# Designing a nanobody against TFB5

The target is general transcription and DNA repair factor IIH subunit TFB5, from Streptophyta.

Target sequence: MVNALKGILIECDIPMKQFIVSINDQLPNAQKFIIYDLDDTHLFVQPHVADMLQNKVKDFLDKITYEKPA

Starting nanobody, numbered sequentially along the chain: QVQLQESGGGTVQPGGSLKLSCSAAPERYIIIINMGWFRQAPGQEREFVAGINTYLGTAYYADSVKGRFTISRDNAMNAVYLQMNSVKAEDTAVYYCAASPRYGRIISPEDVSYWGQGTQVTVSS

Modelled complex:
């Protein structure tokens, strides 16, 4: 049954996954893109968000690279 | 489950140049933050050569190749390249493409999540 769904498997580290989940949580229900939250490092998402996620991942990496430790 | 395919290996004279390529399979939907190259000479362990953050473009190198090798990526972030200039006999090795979804630099084999099959580079007179 799961194999009939179209989507993208995302693998990333735990902080990146939490970031992607936070993006999804801020969207209205009609716009949510996470199909399955598989484990700490894997998500199954709707295919149309690939470009949007690439941009958000870049912004996240830029932010954590420039932030100073406490 | 990322499939990495290396190409560009071969024989080159000392002081010459060679360009290696590594492409990820169609599973580019997997977020791969770091890609790079390791190498292994006979009787030695795999050693780090060069790495790059595929989103930020930040490159990093082993001291032994700084100034001679350049790592780069394509615009689609599906592939990385290793330009090897001023090659030396000690550069003879099997070169492995490496990839990881982790943010931290991949400077040890333990940092690597996915390996290619390897491509032979031979530097001979």
């Amino acid at each position: 049954m799961v194999n009939a769904l179209k989507g993208i498997l995302i693998e990333c580290d735990i902080p990146m996954k939490q970031f992607i989940v936070s993006i999804n949580d801020q969207l209205p229900n009609a716009q949510k893109f996470i199909i399955y939250d598989l484990d700490d490092t894997h998500l199954f998402v709707q295919p149309h968000v690939a470009d949007m996620l690439q941009n958000k991942v870049k912004d996240f990496l830029d932010k954590i690279t420039y932030e100073k430790p406490a | 489950q990322v499939q990495l395919q290396e190409s560009g290996g071969g024989t080159v004279q000392p002081g010459g140049s060679l360009k290696l390529s590594c492409s990820a399979a169609p599973e580019r939907y997997i977020i791969i933050i770091n890609m790079g190259w390791f190498r292994q000479a006979p009787g030695q362990e795999r050693e780090f050569v060069a790495g790059i953050n595929t989103y930020l473009g930040t490159a990093y190198y082993a001291d032994s190749v700084k100034g001679r090798f350049t790592i780069s990526r394509d615009n689609a972030m599906n592939a990385v390249y290793l330009q090897m200039n001023s090659v030396k006999a000690e550069d003879t090795a099997v070169y492995y493409c490496a990839a990881s979804p982790r943010y931290g630099r991949i400077i040890s084999p333990e940092d690597v999540s996915y390996w290619g099959q390897g491509t032979q580079v031979t530097v001979s007179s």

All structures and outcomes here are computed by a structural model, so they are plausible but untested predictions.

## Contacts across the three binding loops

Problem: What happens when the binder takes Tyr55→Gly in CDR2 and Pro101→Leu in CDR3?

Solution: The modelled interface deteriorates, and the starting design remains the incumbent. Tyr55 lies against the target's helical Val57, Lys58 and Leu61, and Pro101 against its Glu11 and Cys12. The variant has no reliable placement on the target. Glycine removes a broad aromatic surface, a plausible cause, but this step cannot separate the swaps.

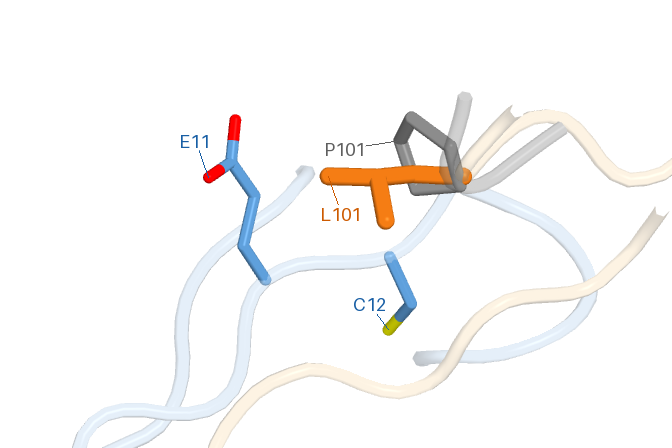
Pro101→Leu beside the target's Glu11 and Cys12, with the old side chain gray, the new one orange and target residues blue. Here and below, any dashes link polar atoms that lie close in one sampled model; some don't hold up in repeat predictions, and the text doesn't count them.

Problem: What if Pro101→Leu is paired with Tyr29→Met in CDR1?

Solution: This pair scores far above the start and becomes the incumbent. Tyr29 rests on the target's Ile8, whereas Met29 lies against Ile10 and Gln54 and forms backbone hydrogen bonds with Leu9 and Glu11. Flexible methionine may let the loop settle along that strand. Leu101 keeps proline's partners.

Elsewhere, binder Ile31 reaches target Met16, binder Tyr55 gains a hydrogen bond to target Gln54, and binder Tyr114 loses its packing on target Glu11. The swaps share the credit, though leucine's acceptance here points to Gly55 as the earlier problem.

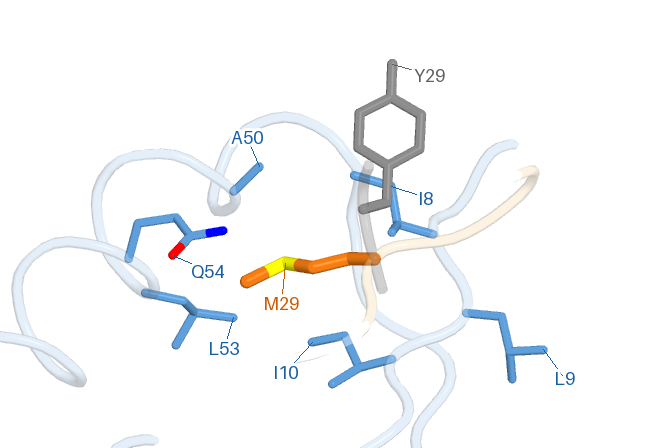
Tyr29→Met with the target's Ile8, Leu9, Ile10 and Gln54.

Problem: How does the binder respond to Ile31→Val, Ile33→Pro, Tyr55→Leu and Tyr114→Lys together?

Solution: It scores far below the incumbent, which stays. The model finds no convincing complex. In the incumbent, Ile31 nestles among the target's Ile10, Cys12, Met16 and Val57, and Ile33 touches its Leu61. Tyr55 covers the target helix, while Tyr114 hydrogen-bonds to target Glu11. With so much disturbed, no single swap can be blamed.

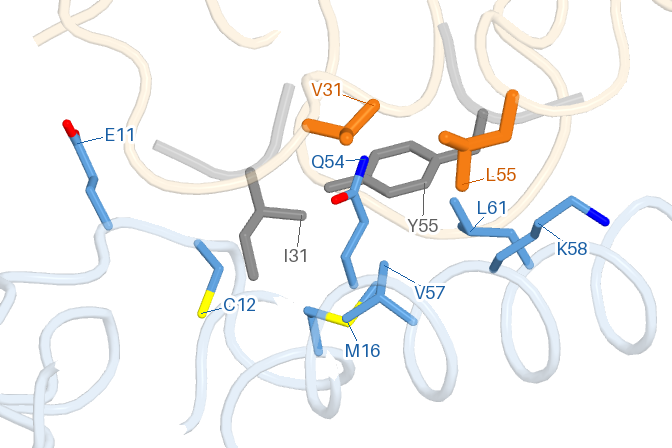
Ile31→Val and Tyr55→Leu with the target's Cys12, Met16, Gln54, Val57 and Leu61.

## CDR3 and the target's helices

Problem: What does Tyr103→Leu do on its own?

Solution: The modelled interaction gets stronger, and Leu103 is carried forward. In the outgoing incumbent, Tyr103 leans on the target's Ile64 and hydrogen-bonds to its backbone. Leucine gives up that bond, keeps the packing and adds target Pro15. A compact nonpolar side chain seems to suit this hydrophobic patch better than a long ring with a polar tip.

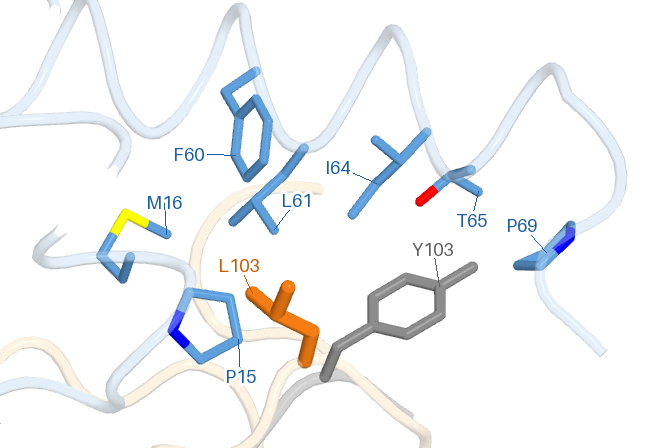
Tyr103→Leu with the target's Pro15, Phe60 and Ile64.

## Along the target's strand

Problem: How do Arg28→Leu in CDR1 and Leu101→Ile in CDR3 fare together?

Solution: The modelled interface deteriorates sharply, so neither swap is kept. Arg28 lies on the target's Leu9 and forms a salt bridge with its Glu11, while Leu101 touches Glu11 and Cys12. The variant cannot be placed with confidence. Leucine offers the glutamate no polar partner, and isoleucine branches closer to the backbone, so either could be responsible.

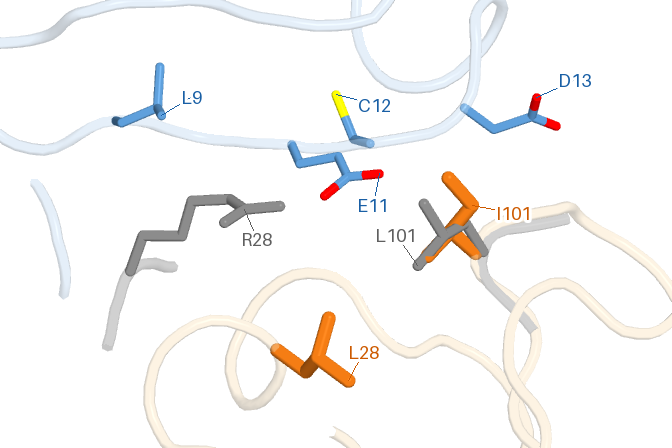
Leu101→Ile and Arg28→Leu, laid onto the earlier design's pose, with the target's Leu9, Glu11 and Cys12.

Problem: What follows from Ile31→Met in CDR1?

Solution: The modelled interaction gets weaker, and Ile31 stays. Methionine retains isoleucine's contacts with the target's Ile10, Cys12, Met16 and Val57, plus the backbone hydrogen bond to Glu11, and reaches on to Ile20. Binder Leu103 gains target Met16, while binder Leu56 loses target Thr65. The contacts do not clearly explain the decline, though stiffer, branched isoleucine may fit the pocket at less cost.

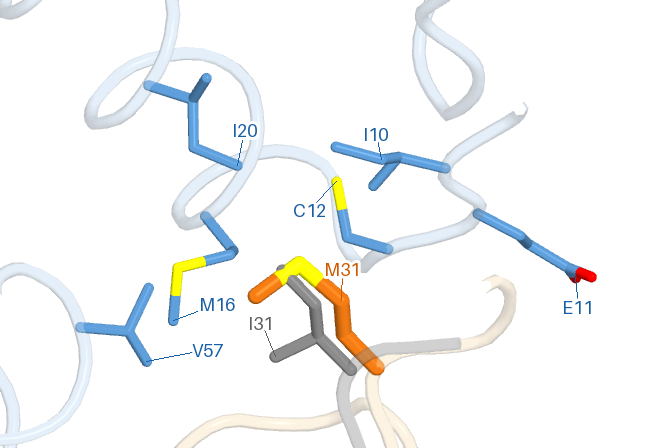
Ile31→Met among the target's Ile10, Cys12, Met16, Ile20 and Val57.

Problem: Where does Arg28→Tyr leave the design?

Solution: It scores above the incumbent and takes its place. Like arginine, tyrosine lies on the target's Leu9, but it trades the salt bridge with Glu11 for a hydrogen bond and packing against that residue. The ring probably offers a better surface while the hydroxyl supplies a polar partner. A positive charge is evidently not required here.

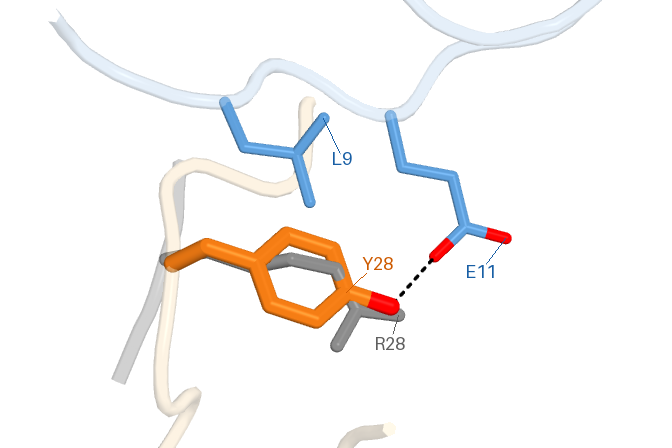
Arg28→Tyr beside the target's Leu9 and Glu11.

Problem: What is the effect of Ile31→Gln combined with Tyr114→Arg in CDR3?

Solution: The variant falls far below the incumbent and is dropped. No dependable binding arrangement emerges. Glutamine would put a polar amide into the largely hydrophobic target pocket that Ile31 fills, which is probably costly. Arginine could in principle replace Tyr114's hydrogen bond to target Glu11, but its own effect is not isolated.

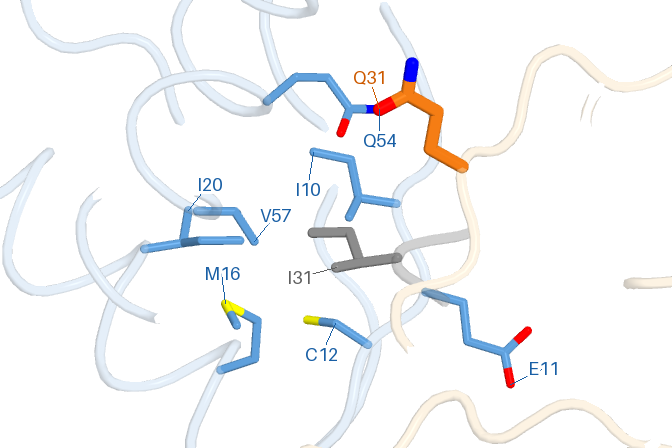
Ile31→Gln, laid onto the earlier design's pose, with the target's Ile10, Cys12, Met16 and Val57.

## The helix face around the target's Leu61

Problem: What comes of Tyr55→Phe, which removes only a hydroxyl group?

Solution: The modelled interface deteriorates, and the incumbent keeps Tyr55. Phenylalanine still covers the target's Gln54, Val57, Lys58 and Leu61, but cannot form tyrosine's hydrogen bond to Gln54. Because the packing partners are unchanged, that bond is the likeliest reason tyrosine is preferred.

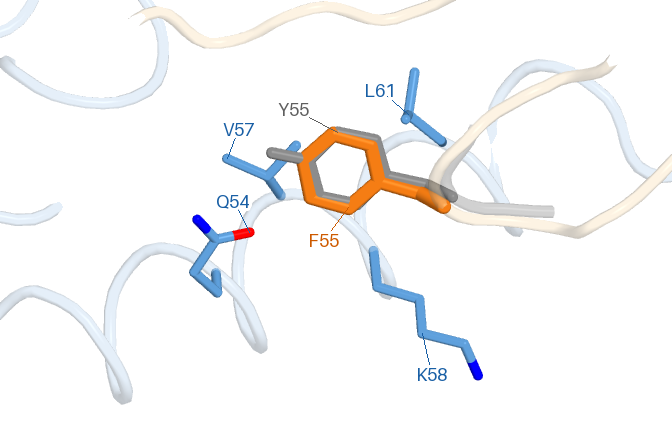
Tyr55→Phe against the target's Gln54, Val57, Lys58 and Leu61.

Problem: How does the model judge Ile33→Val in CDR1?

Solution: The two designs score about level, and the incumbent is retained. Valine touches the target's Leu61 just as isoleucine does. Both are branched and nonpolar, and isoleucine's extra carbon appears to add little.

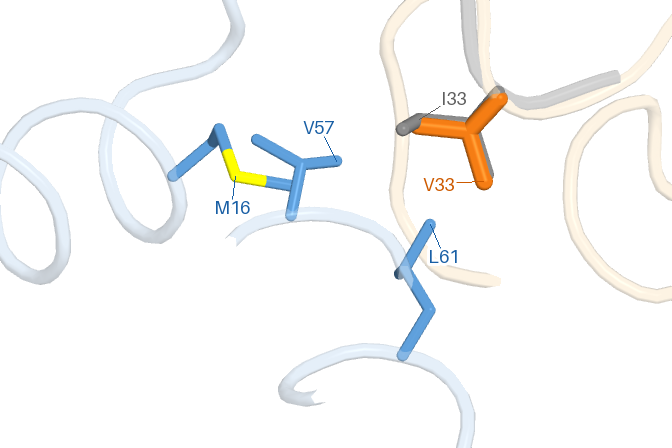
Ile33→Val near the target's Met16, Val57 and Leu61.

Problem: What happens with the neighboring CDR2 swaps Tyr55→Trp and Leu56→Ile?

Solution: Together they make the modelled interaction weaker, and both are discarded. Tryptophan covers the same target residues as tyrosine but lacks the hydrogen bond to Gln54. Ile56 keeps the target's Leu61 and Asp62, exchanging Thr65 for Lys58, and binder Met29 loses touch with target Gln54. The missing bond echoes the phenylalanine result, though either swap may contribute.

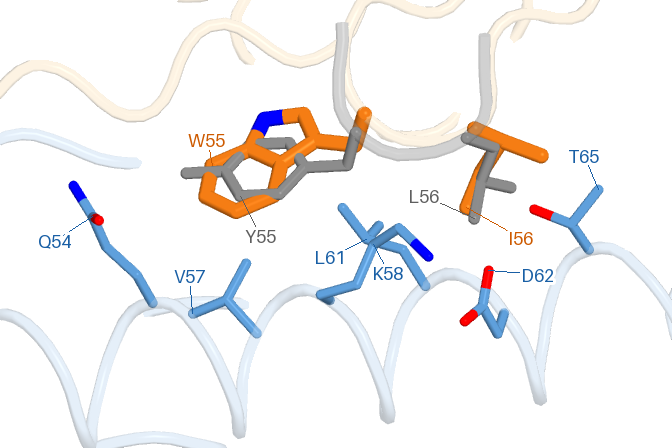
Tyr55→Trp and Leu56→Ile with the target's Gln54, Lys58, Leu61, Asp62 and Thr65.

Problem: And what about Ile33→Asn?

Solution: This swap scores far below the incumbent, which is unchanged. The model can no longer settle on a complex. Asparagine is close to valine in size, so polarity is the likelier difficulty: its amide would find no hydrogen-bonding partner in the side chain of target Leu61, where Ile33 rests. It might also alter the loop's shape.

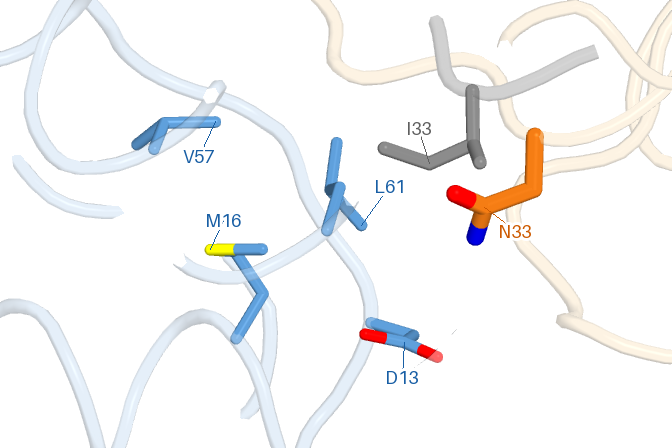
Ile33→Asn near the target's Asp13, Met16, Val57 and Leu61.

## CDR1 and CDR3 side chains

Problem: What does Arg102→Lys in CDR3 change?

Solution: The modelled interface is essentially as good as before, and Arg102 stays. Either side chain only grazes the target's Asp13, and both are positively charged, which may be why the choice matters little. Binder Leu56 loses its contact with target Thr65 without an evident penalty.

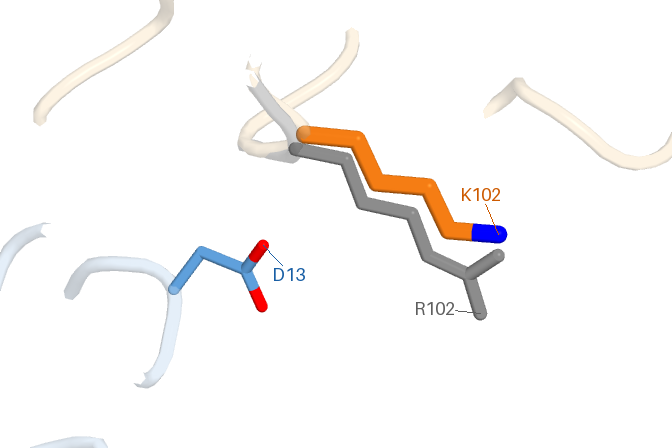
Arg102→Lys near the target's Asp13.

Problem: How do Ile30→Val, Ile33→Val, Ile106→Leu and Ile107→Thr perform as a set?

Solution: The modelled interface improves, and all four swaps enter the incumbent. Val30 still touches the target's Glu11, and Val33 its Leu61. Binder positions 106 and 107 make no lasting contact with the target before or after, while binder Met29 gains target Ile8.

Since Ile33→Val alone was neutral, the gain probably involves the other swaps, perhaps through loop shape. The contacts do not show which one matters.

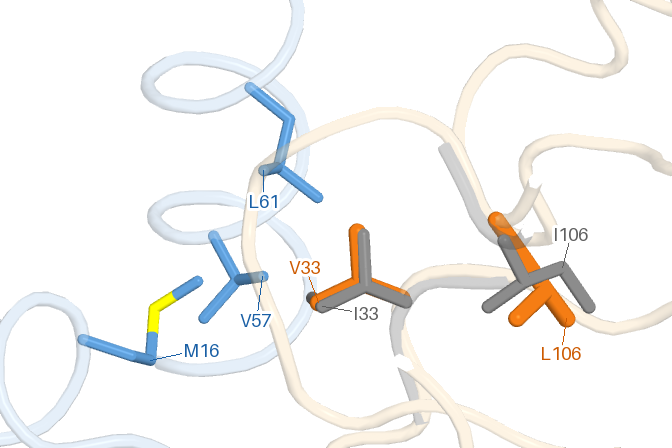
Ile33→Val and Ile106→Leu, with the target's Met16, Val57 and Leu61.

## Position 28 of CDR1 and position 56 of CDR2

Problem: What results from Tyr28→Phe together with Leu56→Tyr?

Solution: The modelled interaction gets much weaker, so the incumbent stands. Phe28 still lies on the target's Leu9 and Glu11 but loses the hydrogen bond to Glu11. Tyr56 keeps target Leu61 and Asp62, trades Thr65 for Lys58, and hydrogen-bonds to the backbone of Lys58 and Asp62.

Meanwhile, binder Tyr55 loses its packing on target Gln54, and binder Leu103 parts from target Ile64. The missing hydroxyl at 28, the added bulk at 56, or both may outweigh the new bonds.

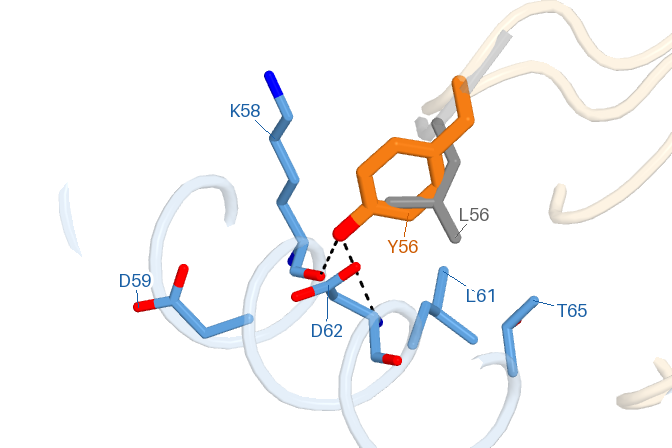
Leu56→Tyr with the target's Lys58, Leu61, Asp62 and Thr65.

Problem: What does the binder make of Tyr28→Glu?

Solution: It scores far below the incumbent, and Tyr28 is kept. Glutamate holds none of tyrosine's contacts with the target's Leu9 and Glu11. The binder shifts position, and its Met29 loses target Ile8. Repulsion from Glu11 is a reasonable inference, compounded by the loss of the ring's packing.

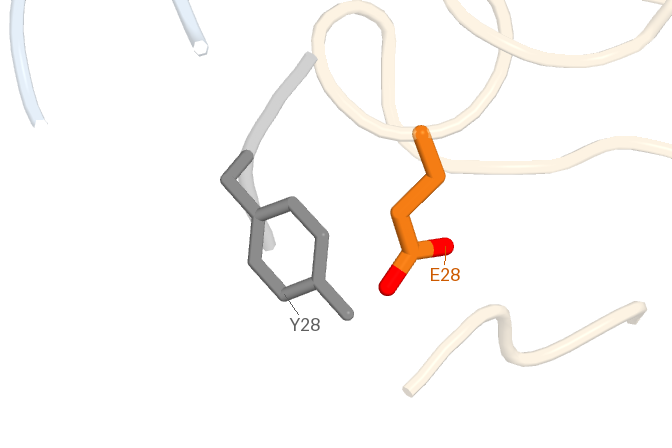
Tyr28→Glu, with the old binder laid onto the new pose and no target residue close enough to be drawn.

## What the target asks of a binder

The best design carries Arg28→Tyr, Tyr29→Met, Ile30→Val, Ile33→Val, Pro101→Leu, Tyr103→Leu, Ile106→Leu and Ile107→Thr. It scores far above the start, with a confidently predicted interface.

Final sequence: QVQLQESGGGTVQPGGSLKLSCSAAPEYMVIIVNMGWFRQAPGQEREFVAGINTYLGTAYYADSVKGRFTISRDNAMNAVYLQMNSVKAEDTAVYYCAASLRLGRLTSPEDVSYWGQGTQVTVSS

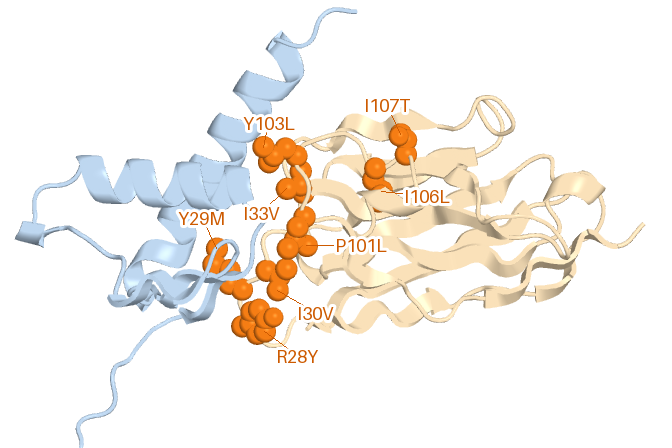
The final complex, with the target pale blue, the binder pale orange and side chains that differ from the start as orange spheres.

The predictions favor a CDR1 that runs along the target's strand, with backbone hydrogen bonds from binder Met29 and Ile31. Isoleucine is preferred over methionine in the pocket formed by target Ile10, Cys12, Met16 and Val57. The target's Glu11 is a hub, accepting hydrogen bonds from binder Tyr28 and Tyr114 and touching Val30 and Leu101. At binder position 28, the model favors a ring that can also donate a hydrogen bond.

On the helical side, the predictions favor binder Tyr55, whose ring covers the helix while its hydroxyl reaches target Gln54. Binder Leu56 and a valine or isoleucine at 33 supply nonpolar cover for target Leu61. Binder Leu103 suits the patch of target Pro15, Phe60 and Ile64.

The predictions argue against a negative charge at binder position 28, a polar residue at 33 and removal of the hydroxyl at 55. Polarity at 31, a bulky ring at 56 and positive charge at 114 also look unfavorable, though each appears only alongside other swaps.